Binder edits against a bacterial deaminase-reductase domain protein

The target is a Bacteroidota protein containing a bifunctional deaminase-reductase C-terminal domain; the sequence shown may be just one domain.

Target sequence: MSRTVTLYIAMSLDGYIATEDDNLDFLSQVERPGEDYGHSDFLKNIDTVIWGRRTFDIVLGFGKGVPYADKAVYVISKSRTGTEAHARYHADVVALIRQLKQQPGKGIYCDGGGQIVLELLRHRLIDRIIVSVIPQLLGSGIRLFREGAPEQEIAFKQSITYPTGLVQLWYDVKHA

Starting binder sequence: SILEDQLAEFRREFRRRAKKIIREARRMGGDEALKARLKEEQRELMIGFRVWRPFYRAAGISTDEFYRLRREIVSLLA

Backbone model:
């Protein structure tokens, strides 16, 4: 059975994951004590997390570790090798995911920005899209879905609405 | 737990860095190089917070302080 690669992320209604200056304040309007929008349940089916190098370095700099201690963590870097802080460096996200899909395991969570999403879409390596739509128009910023990927059909799986106005959409990506 | 310790450590470090940015922003005057550096530092705060945010929410721990400090920084660096 092929391992599922899932994009799990929030975006504004108009498709942005952050402002140009990486501002995430639009997420504050959906903060509700005790509500994690299914994040814990999502992680139960994930055994591997993939990050970009900048995110890893920033997280590591805040303290003595990164989350996901119970999971394999890979950091995409063309210049670094080996292991640091539980994470293993890998140069090529496409090659890594194809290798992981040839092994038994649980889902793969790619926690990357729009460039990594574009790269995975170009190679048809995203299997499931779970998008939390925040009820705000940002008008500009960093797009979740950038130009350059081939057209890909998706199949509706479910939608979940929340009292905060967040709508979570689940799609499976159809692969020909 | 290890996760609870990590969340506490992240909050302490976030708070420390945010308060330092606030102090420097209040003193920066028209120093555009310092303003640009402080903007980059606040971006790093938010990238770190984005990673830990869902874990705070799953644990039922308030994230209000992170957003309050962030809004003060944005106001000062506008």
């Amino acid at each position: 059975m092929s391992r599922t690669v899932t994009l799990y992320i929030a975006m504004s209604l108009d498709g942005y994951i952050a402002t140009e200056d990486d501002n995430l304040d639009f997420l504050s309007q959906v903060e509700r004590p005790g509500e994690d929008y299914g994040h814990s349940d999502f992680l139960k089916n994930i055994d591997t997390v993939i990050w970009g190098r900048r995110t890893f370095d920033i997280v590591l700099g805040f303290g003595k570790g990164v989350p996901y201690a119970d999971k394999a963590v890979y950091v995409i870097s063309k210049s670094r090798t080996g292991t640091e802080a539980h994470a293993r460096y890998h140069a090529d996200v496409v090659a890594l995911i194809r290798q992981l899909k040839q092994q038994p395991g649980k889902g793969i969570y790619c926690d990357g920005g729009g460039q990594i999403v574009l790269e995975l879409l170009r190679h048809r390596l995203i299997d499931r899209i779970i998008v939390s739509v925040i009820p705000q128009l940002l008008g500009s910023g960093i797009r979740l879905f950038r130009e350059g990927a081939p057209e890909q059909e998706i199949a509706f799986k479910q939608s979940i609405t929340y009292p905060t106005g967040l709508v979570q959409l689940w799609y499976d990506v159809k692969h020909a | 737990s290890i996760l609870e310790d990590q969340l506490a450590e992240f909050r302490r470090e976030f708070r420390r860095r945010a308060k330092k940015i606030i102090r420097e922003a209040r003193r920066m005057g028209g120093d555009e190089a310092l303003k640009a550096r402080l903007k980059e530092e606040q971006r790093e705060l938010m990238i770190g917070f984005r990673v830990w945010r869902p874990f705070y929410r799953a644990a039922g721990i308030s994230t209000d302080e992170f957003y309050r400090l962030r809004r003060e920084i944005v106001s000062l660096l506008a």

The target's site combines an acid-rich stretch from Glu20 to Asp36 with a largely nonpolar surface that includes Ile58, Val59, Phe62, Pro67 and Tyr68. The binder is a helical miniprotein of 78 residues. Every structure and binding outcome here comes from computation, not experiment. Each variant makes one edit to the reference, the best binder so far, which at first is the starting design.

Problem. Binder Phe55, in helix 2, rests against target His39, Leu43, Pro67 and Tyr68. Does p.Phe55Asn disrupt association with the target?

Solution. Yes, predicted association is disrupted. Asparagine only grazes target Pro67, and binder Gln6, Trp52 and Arg53 also lose contacts. A small polar amide probably cannot replace the ring in this mostly nonpolar pocket.

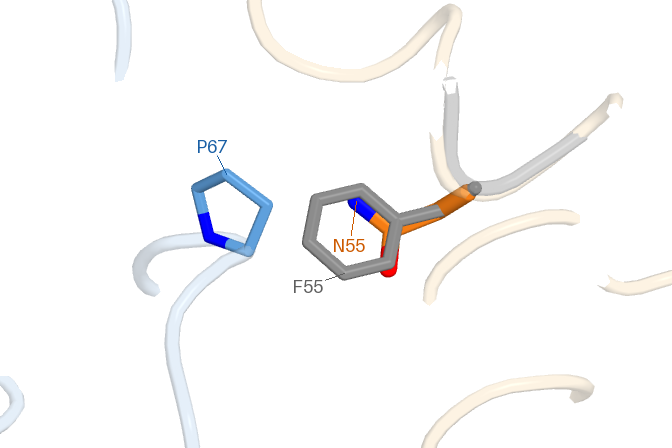
p.Phe55Asn near target Pro67, with the old binder overlaid on the new pose (old side chain gray, new orange, target residues blue). Here and below, any dashes link polar atoms that lie close in one sampled model; the text goes by what most predictions agree on, which may be fewer bonds.

Problem. Binder Gly48, in helix 2, lightly brushes target Ile58 and Phe62. Could you please tell me whether p.Gly48Phe improves affinity?

Solution. No, predicted affinity drops. The ring meets target Val59 and Phe62, and helix 1 gains contacts with target Lys64, but binder Gln6, Phe10 and Trp52 lose interactions. The added bulk seems to displace its neighbours.

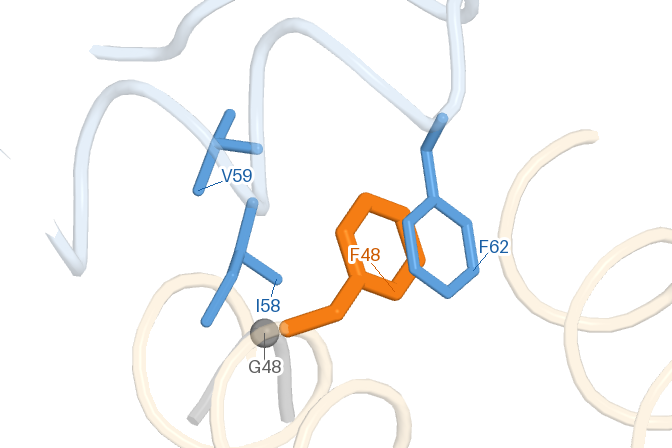
p.Gly48Phe with target Ile58, Val59 and Phe62.

Problem. Binder Glu13, in helix 1, lies against target Phe62. Can you tell me whether p.Glu13Met improves or worsens binding?

Solution. Neither; the prediction looks neutral, so the reference stays. Methionine meets the same ring, suggesting that this contact depends on side-chain carbons more than charge.

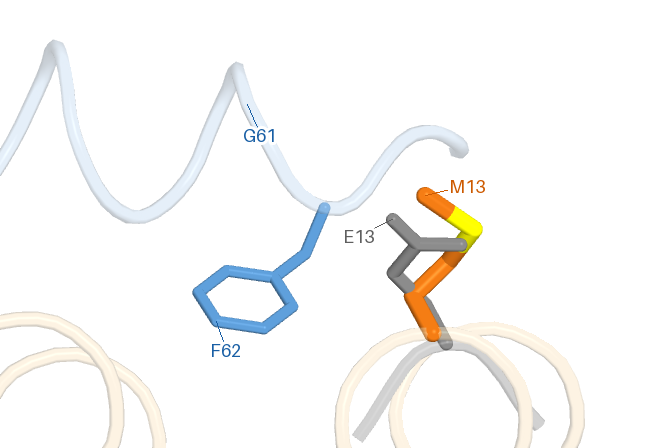
p.Glu13Met with target Gly61 and Phe62.

Problem. Binder Leu45, in helix 2, also contacts target Phe62. Would p.Leu45His help or hurt the interaction?

Solution. It is predicted to hurt badly. The complex cannot be modelled reliably, so the new contacts are unknown. Polar, flat histidine may be a poor substitute for leucine's hydrophobic fit against the ring.

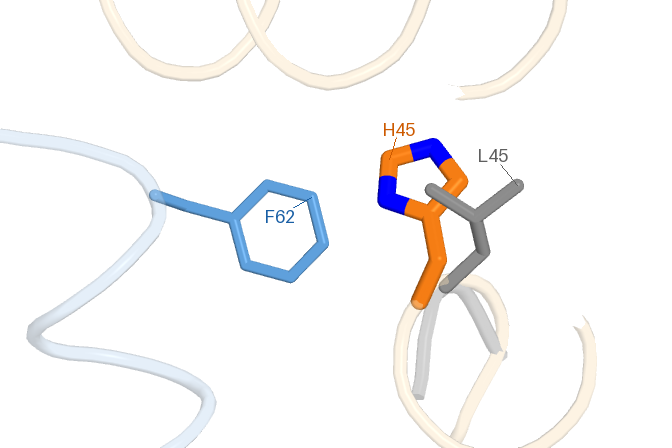
p.Leu45His overlaid on the reference pose, with target Phe62.

Problem. Binder Ile47, in helix 2, sits against target Thr55 and Ile58. Tell me whether the p.Ile47His variant gains or loses affinity.

Solution. It loses a great deal of predicted affinity. No dependable binding arrangement emerges, but this surface plausibly prefers a branched hydrocarbon to an imidazole that needs hydrogen-bond partners.

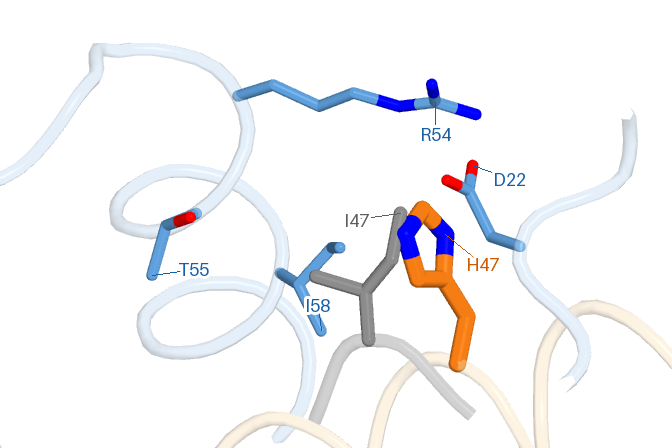
p.Ile47His with target Asp22, Arg54, Thr55 and Ile58.

Problem. Binder Pro54, in helix 2, touches target His39. Does p.Pro54Asn disrupt association?

Solution. No, modelled association is essentially unaffected, and the edit is not kept. Asparagine preserves the contact, so proline's ring appears dispensable.

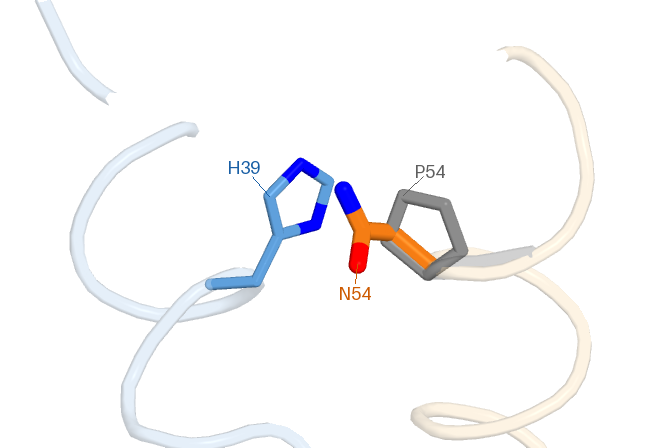
p.Pro54Asn with target His39.

Problem. Binder Arg17, in helix 1, hydrogen-bonds to the backbone of target Gly61 and lies along target Phe62. I'd be obliged if you could say whether p.Arg17Asn improves affinity.

Solution. No, predicted affinity drops sharply. The binder's placement becomes uncertain. Asparagine is probably too short to supply both the hydrogen bond and the packing.

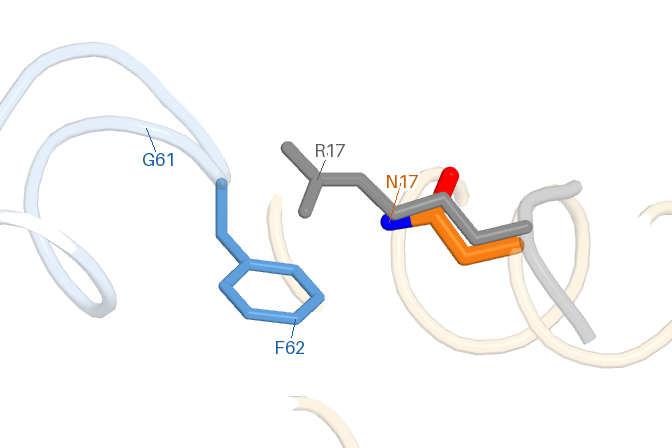
p.Arg17Asn overlaid on the reference pose, with target Gly61 and Phe62.

Problem. Binder Arg57, in helix 2, contacts target Glu31, Asp36 and Tyr37. Does p.Arg57Leu improve or worsen binding?

Solution. It improves predicted binding, and this variant becomes the reference. Leucine still meets target Glu31 and Asp36, while its backbone hydrogen-bonds to that of target Gly34. Arginine has no salt bridge here to lose, and the shorter side chain may let the backbones approach.

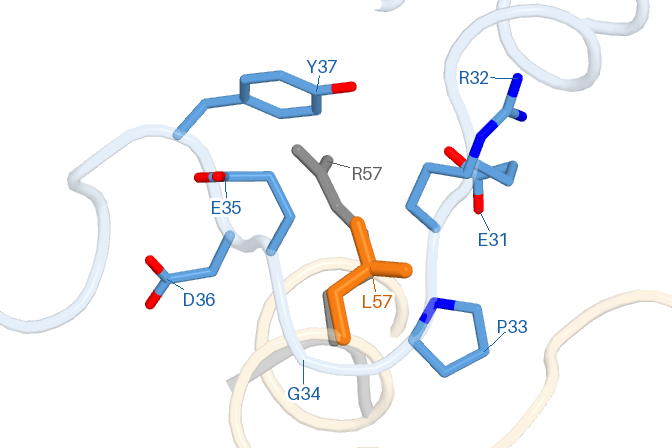
p.Arg57Leu with the target loop from Glu31 to Tyr37.

Problem. In this reference, binder Arg70 of helix 3 contacts target Asn23 through a hydrogen bond and target Asp25 through a salt bridge. Would p.Arg70Asn help or hurt the interaction?

Solution. It is predicted to help, and the edit is carried forward. Asparagine hardly reaches target Asn23, so its own contacts do not explain the gain. Its neighbours may settle better: binder Arg43 gains a salt bridge to target Asp21, binder Tyr67 reaches target Leu27, and binder Arg71 meets target Asp25.

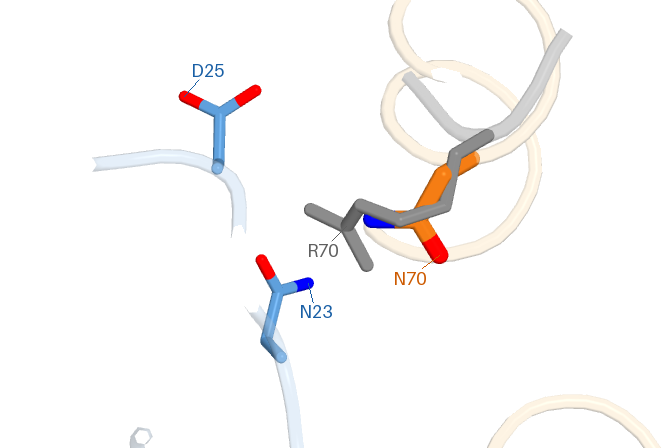
p.Arg70Asn with target Asn23 and Asp25.

Problem. Binder Ile2, in helix 1, has no consistent contact with the target. Tell me whether p.Ile2Gln gains or loses affinity.

Solution. Neither; computed affinity is about the same, and the reference stands. Glutamine just skims target Ala69, probably too peripherally to matter. Binder Ile47 loses contact with target Thr55 at no evident cost.

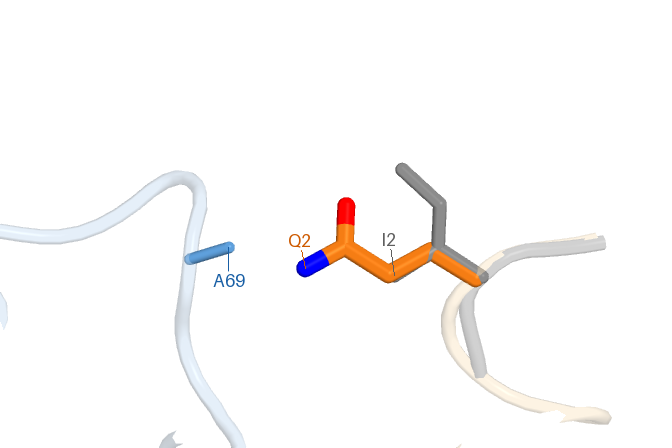
p.Ile2Gln with target Ala69.

Problem. Binder Val74, in helix 3, grazes target Asn23. Does p.Val74Phe disrupt association?

Solution. No, predicted association is largely unaffected, and valine stays. Phenylalanine makes the same marginal contact, so its extra surface apparently goes unused.

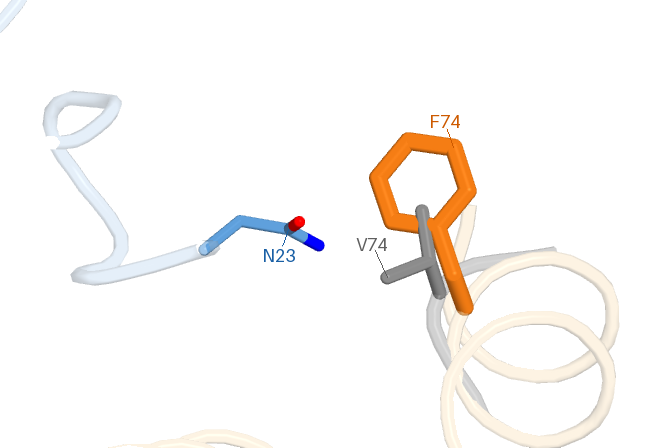
p.Val74Phe with target Asn23.

Problem. Binder Arg43, in helix 2, forms salt bridges with target Asp21 and Asp22. Would you kindly tell me whether p.Arg43Ser improves affinity?

Solution. No, predicted affinity is steady, and arginine stays. Serine hydrogen-bonds to target Asp22 and Arg54, while binder Ile47 gains contact with target Asp22. These interactions may offset the lost salt bridges.

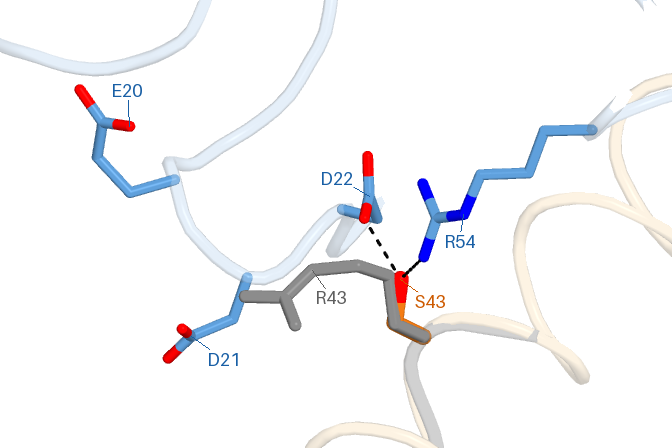
p.Arg43Ser with target Glu20, Asp21, Asp22 and Arg54.

Problem. Binder Met46, in helix 2, leans on target Leu24. Can you tell me whether p.Met46Trp improves or worsens binding?

Solution. It improves modelled binding and joins the reference. Tryptophan spreads across target Asp22, Asn23, Leu24 and Asp25. The broad indole's added coverage likely outweighs the contact that binder Ile47 loses with target Thr55.

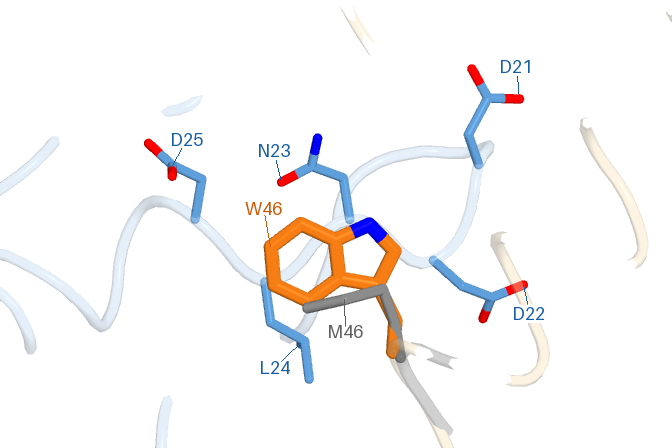
p.Met46Trp with target Asp21 through Asp25.

Problem. Binder Ile61, in a loop, makes glancing contact with target Pro33. Would p.Ile61Glu help or hurt the interaction?

Solution. Neither, really, according to the prediction, so the edit is left out. Glutamate's contact is equally faint, and its charge probably stays in solvent.

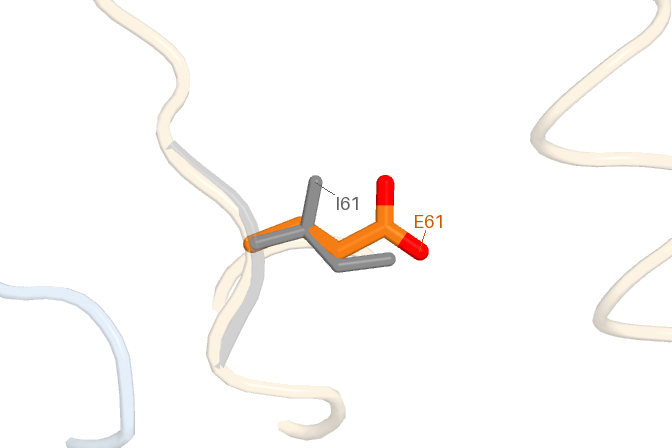
p.Ile61Glu, with no target residue near enough to draw.

Problem. Binder Gly48 still only brushes target Ile58 and Phe62. Tell me whether p.Gly48Ala gains or loses affinity.

Solution. Neither; expected affinity is about unchanged, and glycine remains. Alanine rests on target Phe62, and binder Ile47 regains target Thr55. The gap seems to tolerate a methyl group, though not the earlier phenylalanine ring.

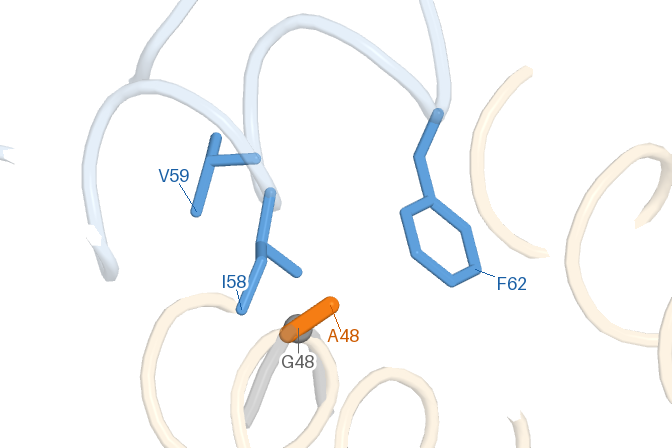
p.Gly48Ala with target Ile58, Val59 and Phe62.

Problem. In the current reference, binder Phe55 still sits among target His39, Leu43, Pro67 and Tyr68. Does p.Phe55Asn disrupt association in this setting?

Solution. Yes, predicted association is severely disrupted. Asparagine hydrogen-bonds to the backbone of target Pro67, but the binder shifts: its Arg43 trades target Asp21 for Asn23 and Asp25, and its Gln6 loses the backbone of target Val66. Gains elsewhere apparently cannot make up for this aromatic anchor.

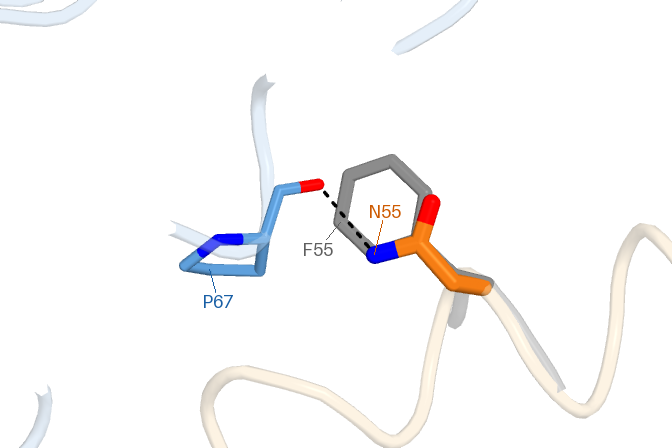
p.Phe55Asn near target Pro67, with the old binder overlaid on the new pose.

Problem. In the reference, binder Arg43 pairs with target Asp21 and Asp22. Could you please say whether p.Arg43Asn improves affinity?

Solution. No, computed affinity drops. Asparagine scarcely reaches target Arg54, and binder Trp46 loses target Asp25, although binder Ile47 recovers target Thr55. Unlike serine in an earlier reference, asparagine supplies no hydrogen bonds in place of the salt bridges, which may explain the difference.

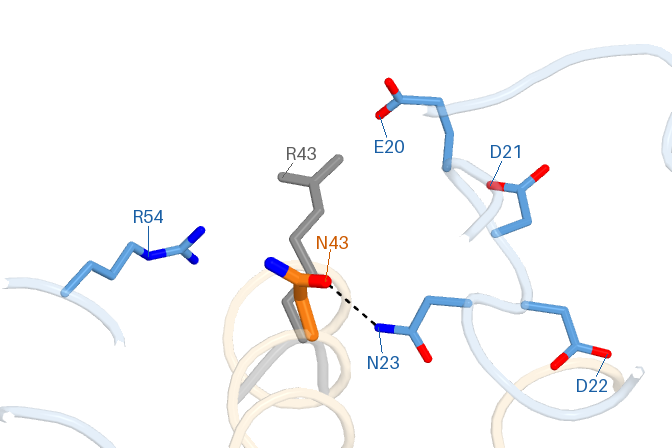
p.Arg43Asn with target Glu20 through Asn23 and Arg54.

Problem. Binder Trp52, in helix 2, covers target Val59, Val66 and Pro67. Does p.Trp52Phe improve or worsen binding?

Solution. Neither; it looks neutral in the model, and tryptophan is retained. Phenylalanine keeps target Val59 and Pro67 but gives up Val66, suggesting that a smaller aromatic ring suffices.

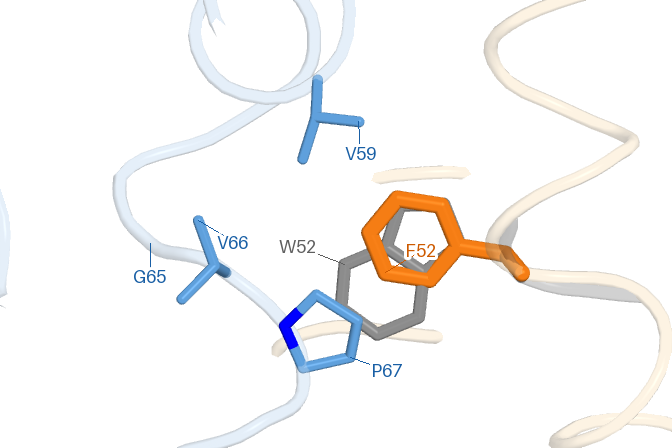
p.Trp52Phe with target Val59, Gly65, Val66 and Pro67.

The best design overall is p.Met46Trp/p.Arg57Leu/p.Arg70Asn. It is predicted to bind far better than the start, and its interface is modelled with confidence.

Final sequence: SILEDQLAEFRREFRRRAKKIIREARRMGGDEALKARLKEEQRELWIGFRVWRPFYLAAGISTDEFYRLNREIVSLLA

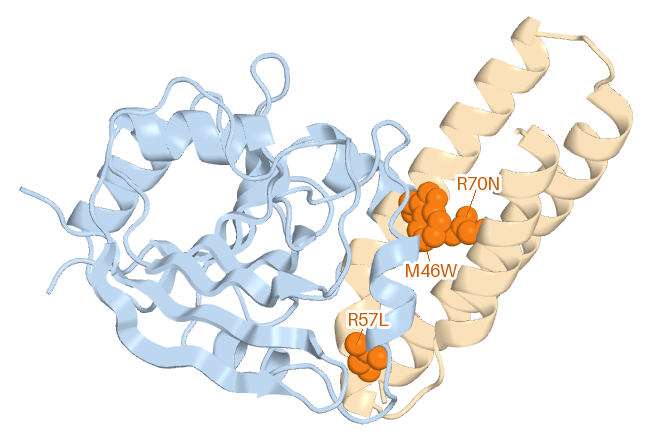
The final complex, with the target pale blue, the binder pale orange and side chains that differ from the start as orange spheres.

Against this target, the predictions favor a hydrophobic face on binder helix 2: aliphatic Leu45 and Ile47 against target Phe62 and Ile58, aromatic Phe55 beside target Pro67 and Tyr68, and either tryptophan or phenylalanine at binder position 52. From helix 1, they favor the long reach of Arg17 to the backbone of target Gly61.

Along the target's acidic stretch, fit appears to matter more than simply supplying positive charge. The predictions favor a binder with broad Trp46, with Leu57 and Asn70 in place of arginines, and with a side chain at 43 that makes polar bonds, as arginine and serine do. They disfavor histidine at binder positions 45 and 47, asparagine at 17, 43 and 55, and a bulky ring at 48, while the edits tried at 2, 13, 54, 61 and 74 make little difference.